Sequence edits to a minibinder against ribosomal RNA large subunit methyltransferase H

Target, bacterial ribosomal RNA large subunit methyltransferase H: MKVKLYFFGKTGEISAEEKELIKRINFRTNFELVALPQAGLSDVAKTKEKEADLFLSKISEKSFVVAFDERGKDLDSVEFSVWVKKQQETFGDLVFVLGGAHGLHPKVLNRANAKLRFGKMVWTRNLVRHMACEQLYRAFEIQAGSNFHKE

Starting minibinder: SALAKASLEAGRRGEGLEEVADELYKLDSNGISNFAKAVAKEIGLDEEYANHLVHWIRVAWSDYKKGGISKKELAKRLARLYKKYERKANQ

Co-folded model of the target and the binder:
Amino acid sequence: MKVKLYFFGKTGEISAEEKELIKRINFRTNFELVALPQAGLSDVAKTKEKEADLFLSKISEKSFVVAFDERGKDLDSVEFSVWVKKQQETFGDLVFVLGGAHGLHPKVLNRANAKLRFGKMVWTRNLVRHMACEQLYRAFEIQAGSNFHKE
Amino acid sequence: SALAKASLEAGRRGEGLEEVADELYKLDSNGISNFAKAVAKEIGLDEEYANHLVHWIRVAWSDYKKGGISKKELAKRLARLYKKYERKANQ
């Protein structure tokens, strides 16, 4: 079983802190943080669509797709851990996706099996990527019975 | 969706799902998402069970589109899924 998180940017944007989180996650489960190139077109709609087509070309039709989107559900860390565990036990290919500068095209949202968010506030894309990595790490530590999470 | 309703009725009858499979073969990825979500809605599933049913319909459809399973096998898988998830909706 493998977990992937797709984002739009360059591999070089991945911070040392994120690399450490990725390493720690991989002690628990097979995890990959995957950079897809940004489209960078002047037309917002064309940028979103090109990014969507690229993402959809990289995943299996059988992937269970989780989109991080403003219309998604808020979960606390324990709820997220329980939810992730259930999806992992049920499905063999779990894929998370973060939108580019302009968010996710409707075709990605329609393809997604589930939608989540990190509260109502707006976050920069690098910070959202870091939060996703940290919450995945925390979720797997909670599943393992670690004392890492105090709440 | 008329196709989602027809599919559930065919599953309950035990016949007609091969004809539904012919229609599903024509769909693209967006179309199967719409179909599967309509089936989940028609059953009345909560969000998590709906997400799961949509996933399993997509998996079965993908196998069928690739020639990995026959039309008859797709019909059997859909019937089993509908029965399973209709029971969950009634709990």
């Amino acid at each position: 079983m493998k977990v992937k998180l797709y984002f739009f940017g360059k591999t070089g944007e991945i911070s040392a802190e994120e690399k450490e989180l990725i390493k720690r996650i991989n002690f628990r489960t097979n995890f990959e943080l995957v950079a897809l190139p940004q489209a960078g077109l002047s037309d917002v709609a064309k940028t979103k669509e090109k990014e969507a087509d690229l993402f959809l070309s990289k995943i299996s039709e059988k992937s269970f797709v989780v989109a991080f989107d403003e219309r998604g559900k808020d979960l606390d860390s324990v709820e997220f851990s329980v939810w992730v565990k259930k999806q992992q036990e049920t499905f063999g290919d779990l894929v998370f996706v973060l939108g580019g500068a302009h968010g996710l095209h409707p075709k990605v949202l329609n393809r997604a099996n589930a939608k989540l968010r990190f509260g109502k506030m707006v976050w920069t894309r690098n910070l959202v990527r870091h939060m996703a990595c940290e919450q995945l790490y925390r979720a797997f530590e909670i599943q393992a019975g670690s004392n890492f999470h105090k709440e | 969706s008329a196709l989602a309703k027809a599919s559930l009725e065919a599953g309950r009858r035990g016949e007609g799902l091969e004809e539904v499979a012919d229609e599903l073969y024509k769909l693209d990825s967006n179309g199967i998402s719409n179909f599967a979500k309509a089936v989940a809605k028609e059953i009345g599933l909560d969000e998590e069970y709906a997400n799961h049913l949509v996933h399993w319909i997509r998996v079965a459809w993908s196998d069928y589109k690739k020639g990995g399973i026959s039309k008859k096998e797709l019909a059997k898988r859909l019937a089993r899924l509908y029965k399973k998830y209709e029971r969950k909706a009634n709990q």

All structures and binding outcomes described here were predicted computationally, and none was measured experimentally.

Design 1. H55Y, in the binder's fourth helix, was predicted to strengthen binding. The histidine had rested against target residues K62, F64 and F91. Tyrosine kept these contacts and added a hydrogen bond to the K62 backbone, although binder D63 lost its salt bridge to that lysine. A longer aromatic side chain with a polar tip probably suits this site, where phenylalanines lie beside an accessible loop backbone. The design became the current lead.

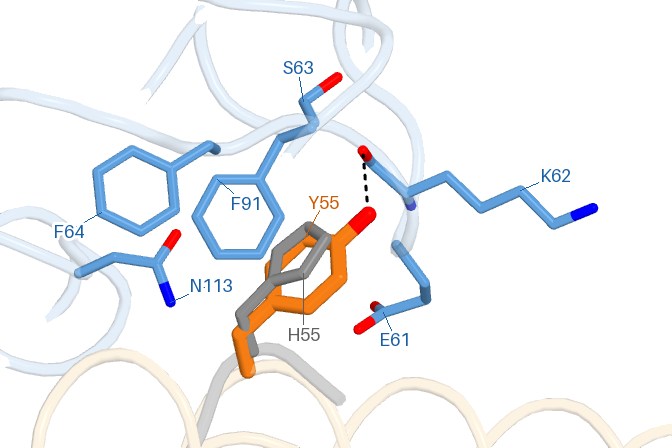
H55Y, with the old side chain in gray, the new one in orange, and target residues including K62, F64 and F91 in blue. Each close-up shows one of several predicted models, with close polar atoms joined by dashes; some don't hold up in repeat predictions, and the text doesn't count them.

Design 2. E48Q, also in the fourth helix, left predicted binding unchanged. Glutamine retained the hydrogen bond to target Q87 but lost the glutamate's packing and salt bridge with target K86, which binder H52 now touched. The ion pair thus appeared dispensable. The edit was not carried forward.

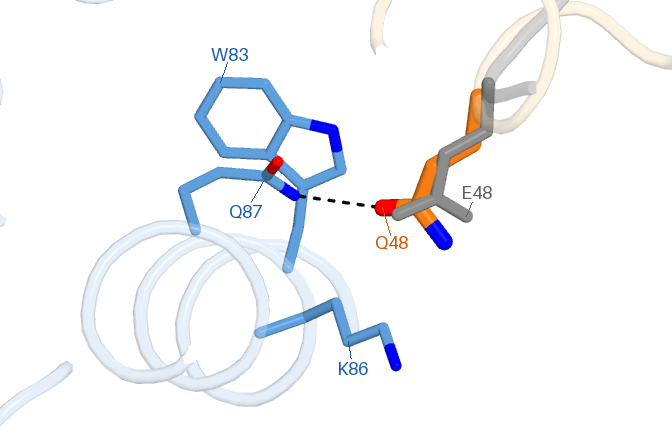
E48Q with target W83, K86 and Q87.

Design 3. With N30D, in the third helix, predicted binding was improved. Aspartate hydrogen-bonded to target N110 just as asparagine had, including through the backbone, while binder V59 lost contact with target K62. These contacts do not explain the gain, though a negative charge may be welcome near a target helix that carries K107 and R111. This design became the current lead.

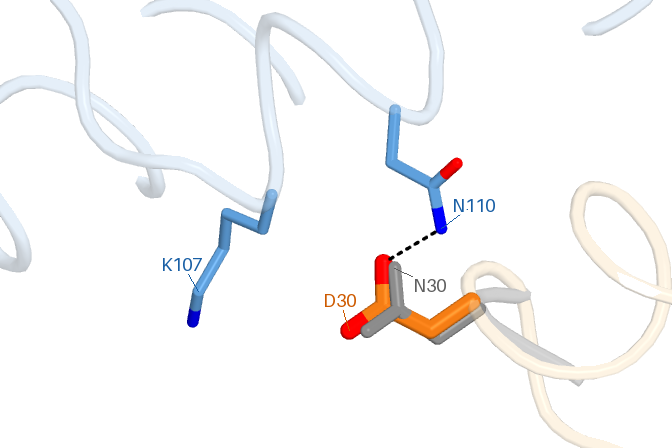
N30D with target K107 and N110.

Design 4. D30P was expected to reduce affinity. Proline only grazed target N110 and made none of the aspartate's hydrogen bonds. Binder S33 also lost its packing against N110, and binder K37 lost a hydrogen bond to it. Proline has neither a backbone NH nor a polar side chain, which plausibly loosened the whole network around N110. D30 was retained.

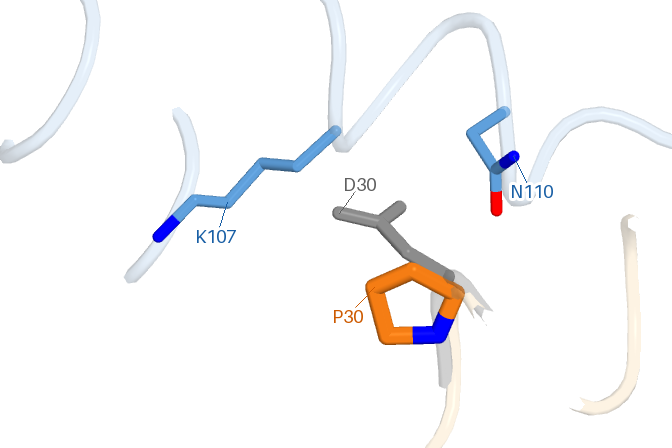
D30P with target K107 and N110.

Design 5. E48N ranked about level with the current lead. The glutamate's contacts with target K86 and Q87 gave way to a hydrogen bond from asparagine to target W83. Elsewhere, binder H52 gained packing against target K86 and T90, and binder R58 against target R111. The exchange brought no net benefit, and E48 stayed.

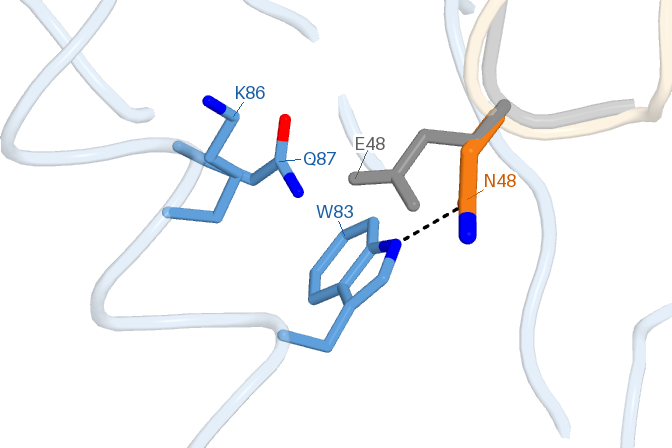
E48N with target W83, K86 and Q87.

Design 6. K37L, in the third helix, was predicted to weaken binding. Lysine had hydrogen-bonded to both the backbone and the side chain of target N110, whereas leucine made no lasting contact with the target. The site seems to need a long side chain ending in a hydrogen-bond donor. The edit was dropped.

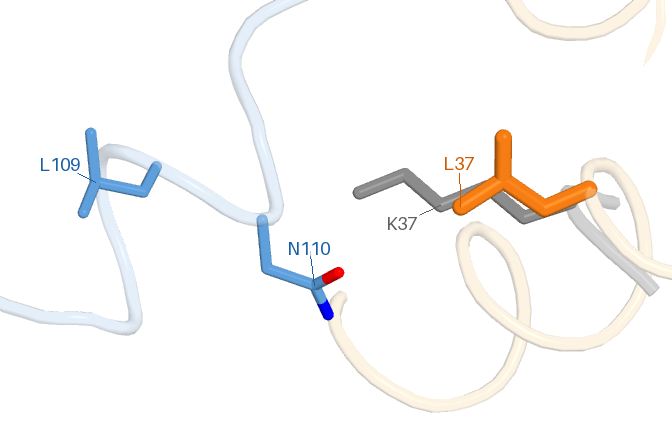
K37L with target L109 and N110.

Design 7. Predicted binding was unchanged by E48L. Leucine lay against target K86 but could not hydrogen-bond to target Q87, while binder H52 and R58 gained contact with target T90 and R111, respectively. That even a nonpolar residue was tolerated suggested that the bond to Q87 from this position mattered little. The current lead was kept.

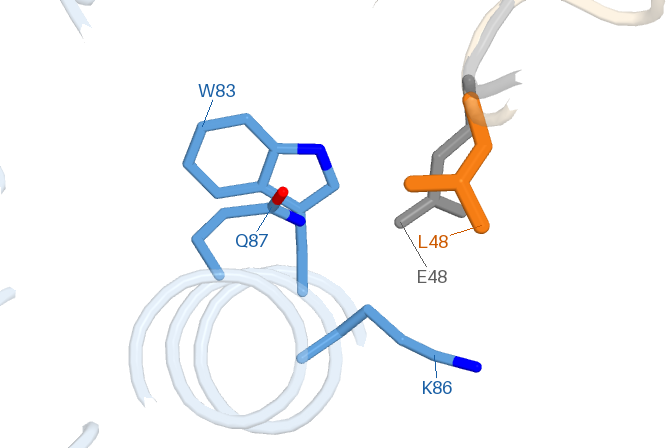
E48L with target W83, K86 and Q87.

Design 8. R58N, in the fourth helix, was expected to reduce affinity sharply. Arginine had formed a salt bridge with target E61, despite lying near the positive target R111, and the shorter asparagine hardly reached E61. Binder K66 paired with E61 instead and binder V59 met target K62, but binder D63 came close to the like-charged E61. Binder S33 and N34 also lost their hold on target N110, suggesting that R58 helps to seat both helices. R58 was retained.

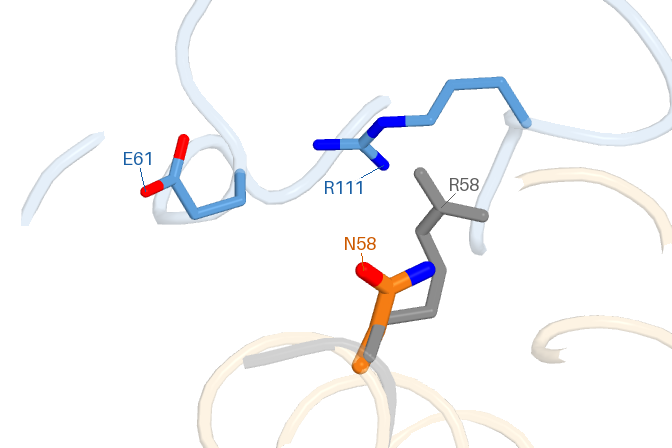
R58N with target E61 and R111.

Design 9. Y55E ranked far worse than the current lead. Tyrosine had hydrogen-bonded to the target's K62 backbone and nestled among K62, F64, F91 and N113. With glutamate, the binder could not be placed reliably on the target, so no new contacts could be assigned. Replacing a ring with a charge beside two phenylalanines was probably costly. The edit was discarded.

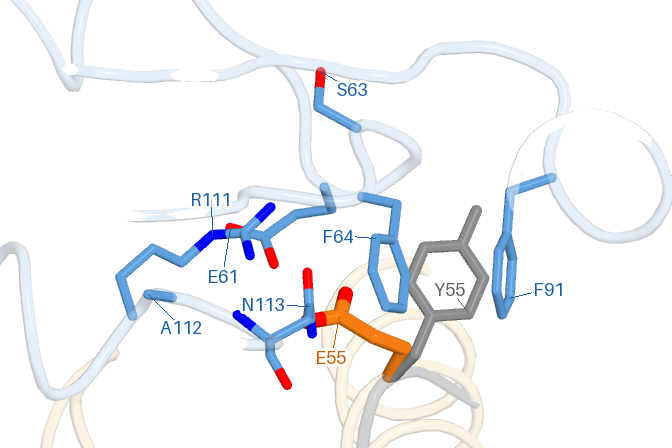
Y55E, laid onto the earlier design's pose, with target residues including F64, F91 and N113.

Design 10. S29D, in the third helix, made no appreciable difference to predicted binding. Serine had only brushed target R111. Aspartate formed no salt bridge with it and instead lay near the negative charge of target E61. The lack of a penalty suggested a peripheral position. S29 was kept.

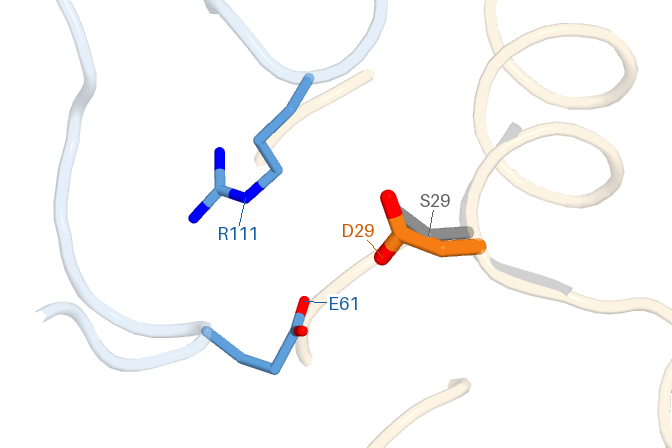
S29D with target E61 and R111.

Design 11. Predicted binding was reduced by K37Y. The lysine's hydrogen bonds to target N110 disappeared, and tyrosine made only glancing contact with target A112 and N113. As with leucine, the likely cost was the loss of a flexible donor, which the hydroxyl on a rigid ring did not replace. K37 remained in the current lead.

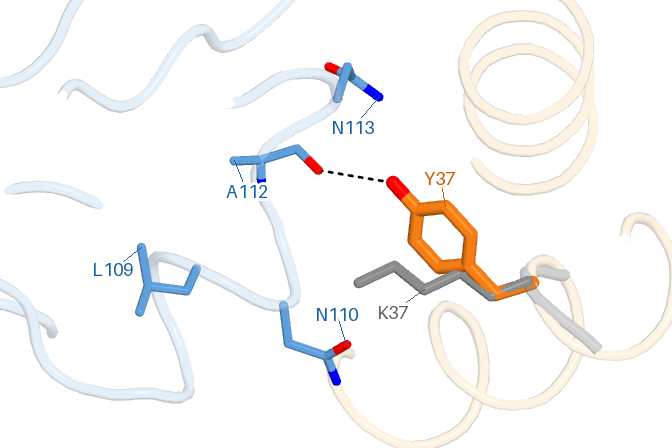
K37Y with target L109, N110, A112 and N113.

Design 12. E47G, in the fourth helix, was expected to leave affinity about the same. The salt bridge to target K73 was lost and glycine scarcely touched that residue, while binder R58 gained packing against target R111. This ion pair apparently contributed little, as is common where water competes for the charges. The edit was not adopted.

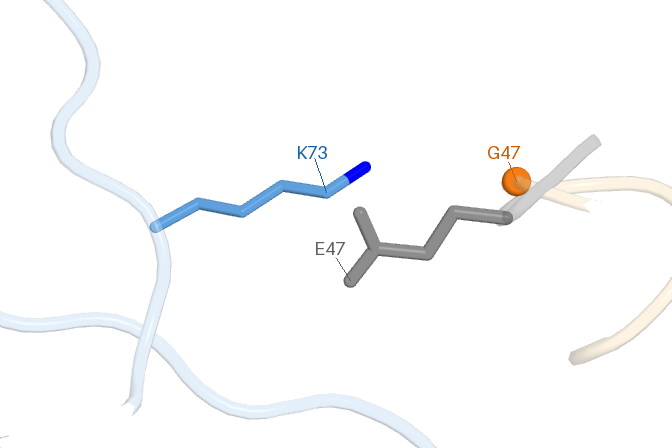
E47G with target K73.

Design 13. N51E, one turn further along that helix, was expected to enhance affinity. Asparagine had touched target N113 and hydrogen-bonded to its backbone. Glutamate gave up that bond but formed a salt bridge with target K73 and lay along both N113 and A114. Binder H52 and V59 gained contact with target T90 and K62, respectively, while binder E48 drew away from target K86. The longer side chain may have helped by combining charge pairing with broader packing. The design became the current lead.

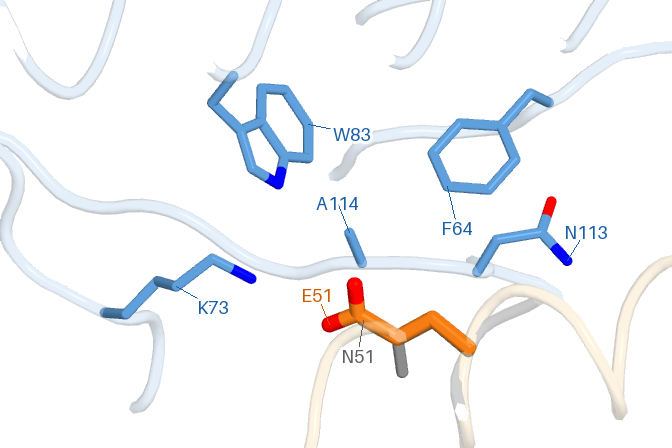
N51E with target residues including K73, N113 and A114.

Design 14. R58Q was predicted to weaken binding greatly. Glutamine hydrogen-bonded to target N113 but lost the arginine's salt bridge with target E61 and its packing against target R111. Binder S33 lost its bond to the target's N110 backbone, and binder H52 its contact with target T90. Binder K66 again paired with E61 without rescuing the design, so the positive charge seems to be needed at position 58 itself. The edit was dropped.

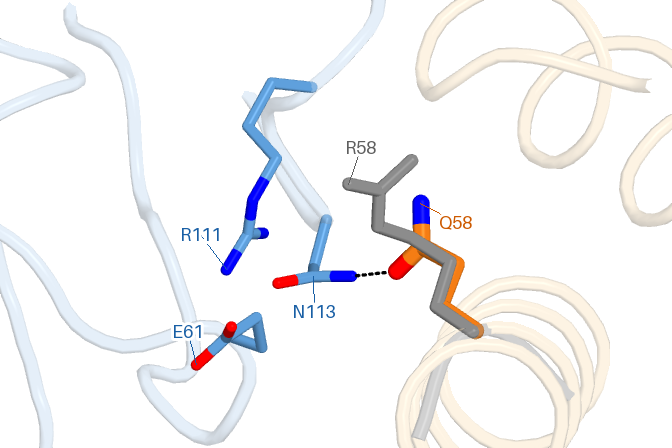
R58Q with target E61, R111 and N113.

Design 15. E48D ranked alongside the current lead. The shorter acid traded the hydrogen bond to target Q87 for a salt bridge with target K73. That lysine was already paired with binder E47 and E51, so another partner may have had little to add. E48 was kept.

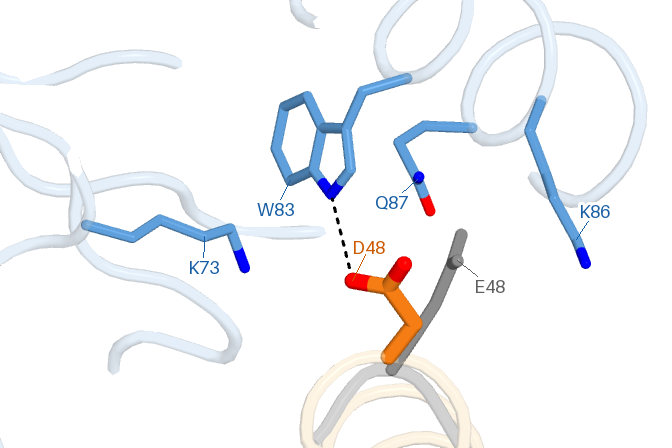
E48D with target K73, W83, K86 and Q87.

Design 16. With R58E, predicted binding was severely reduced. The arginine had paired with target E61 and leaned against target R111, whereas the variant yielded no trustworthy binding arrangement. Glutamate would be expected to repel E61, although the neutral replacements suggested that losing arginine was already very costly. R58 stayed.

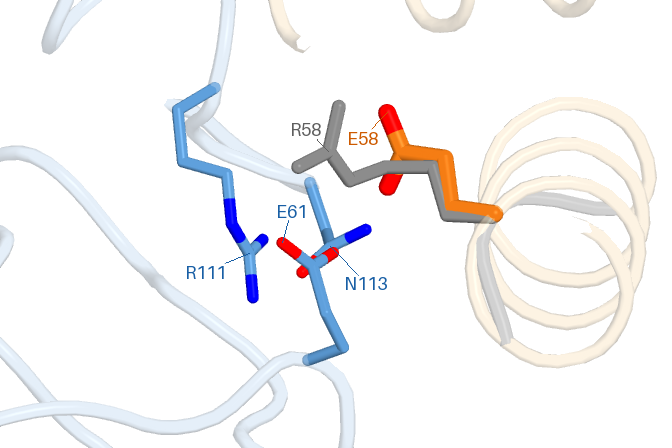
R58E, laid onto the earlier design's pose, with target E61, R111 and N113.

Design 17. H52I, in the fourth helix, ranked much worse. Histidine had fitted against target K86, T90 and F91 and hydrogen-bonded to target Q87. Isoleucine kept only the F91 contact, and binder E48 also lost its bond to Q87 while regaining contact with K86. This partly polar surface probably favors a flat ring that can hydrogen-bond over a branched aliphatic group. The edit was not retained.

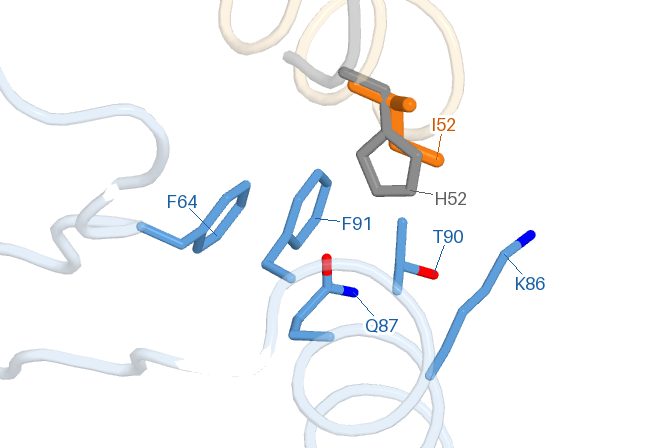
H52I with target residues including K86, Q87, T90 and F91.

Design 18. E47L left predicted binding essentially unchanged. Leucine rested against target K73 in place of the salt bridge, while binder E48 gained contact with target K86 and binder H52 lost contact with target T90. As with glycine, the charge at position 47 appeared unnecessary. The current lead was kept.

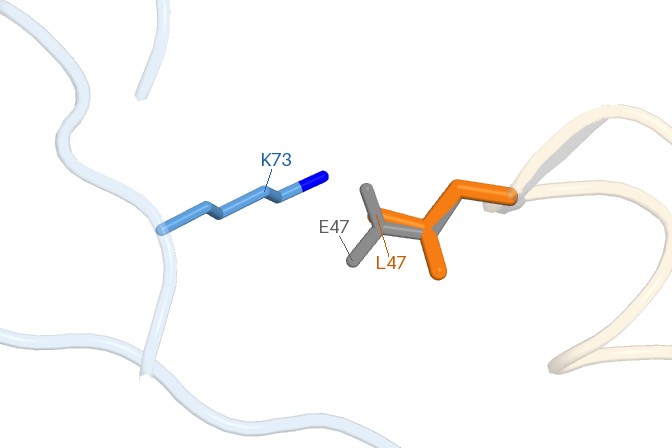
E47L with target K73.

The best design overall was design 13, which combined H55Y, N30D and N51E. It ranked far better than the starting design, and its interface was predicted with confidence.

Final minibinder: SALAKASLEAGRRGEGLEEVADELYKLDSDGISNFAKAVAKEIGLDEEYAEHLVYWIRVAWSDYKKGGISKKELAKRLARLYKKYERKANQ

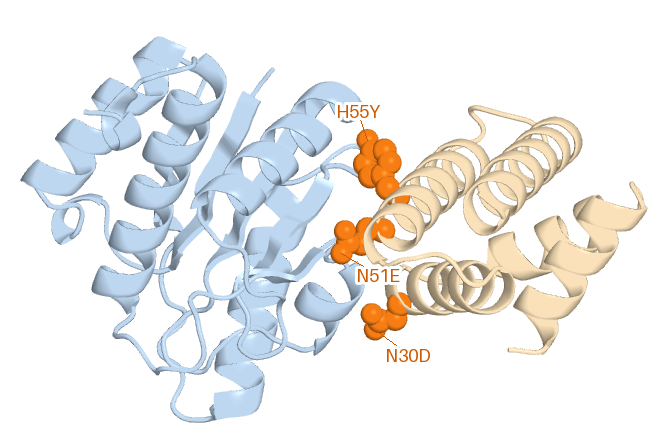
The final complex, with the target in pale blue, the binder in pale orange, and side chains that differ from the start as orange spheres.

The predictions favor a binder whose fourth helix carries Y55, R58 and H52, where replacements caused the largest losses. Position 55 is best served by an aromatic ring against target F64 and F91, with a polar tip for the K62 backbone. Position 58 favors a long, positive side chain that reaches target E61, even with target R111 nearby. Position 52 favors a polar ring that meets target K86, Q87, T90 and F91. Glutamate is preferred to asparagine at position 51, where it reaches target K73 and covers N113 and A114.

On the third helix, the predictions favor hydrogen bonding around target N110, with aspartate at position 30 and lysine at position 37. Binder S33 and N34 share in this network, and binder W56, V59 and S62 touch target F91, K62 and E61, respectively, but these five positions were not varied.

The changes predicted to weaken binding, and so best avoided, are proline at 30, leucine or tyrosine at 37, isoleucine at 52, glutamate at 55, and neutral amides or glutamate at 58. Positions 29, 47 and 48 tolerated every edit tried, so a modelled salt bridge or hydrogen bond is not by itself evidence that a residue matters.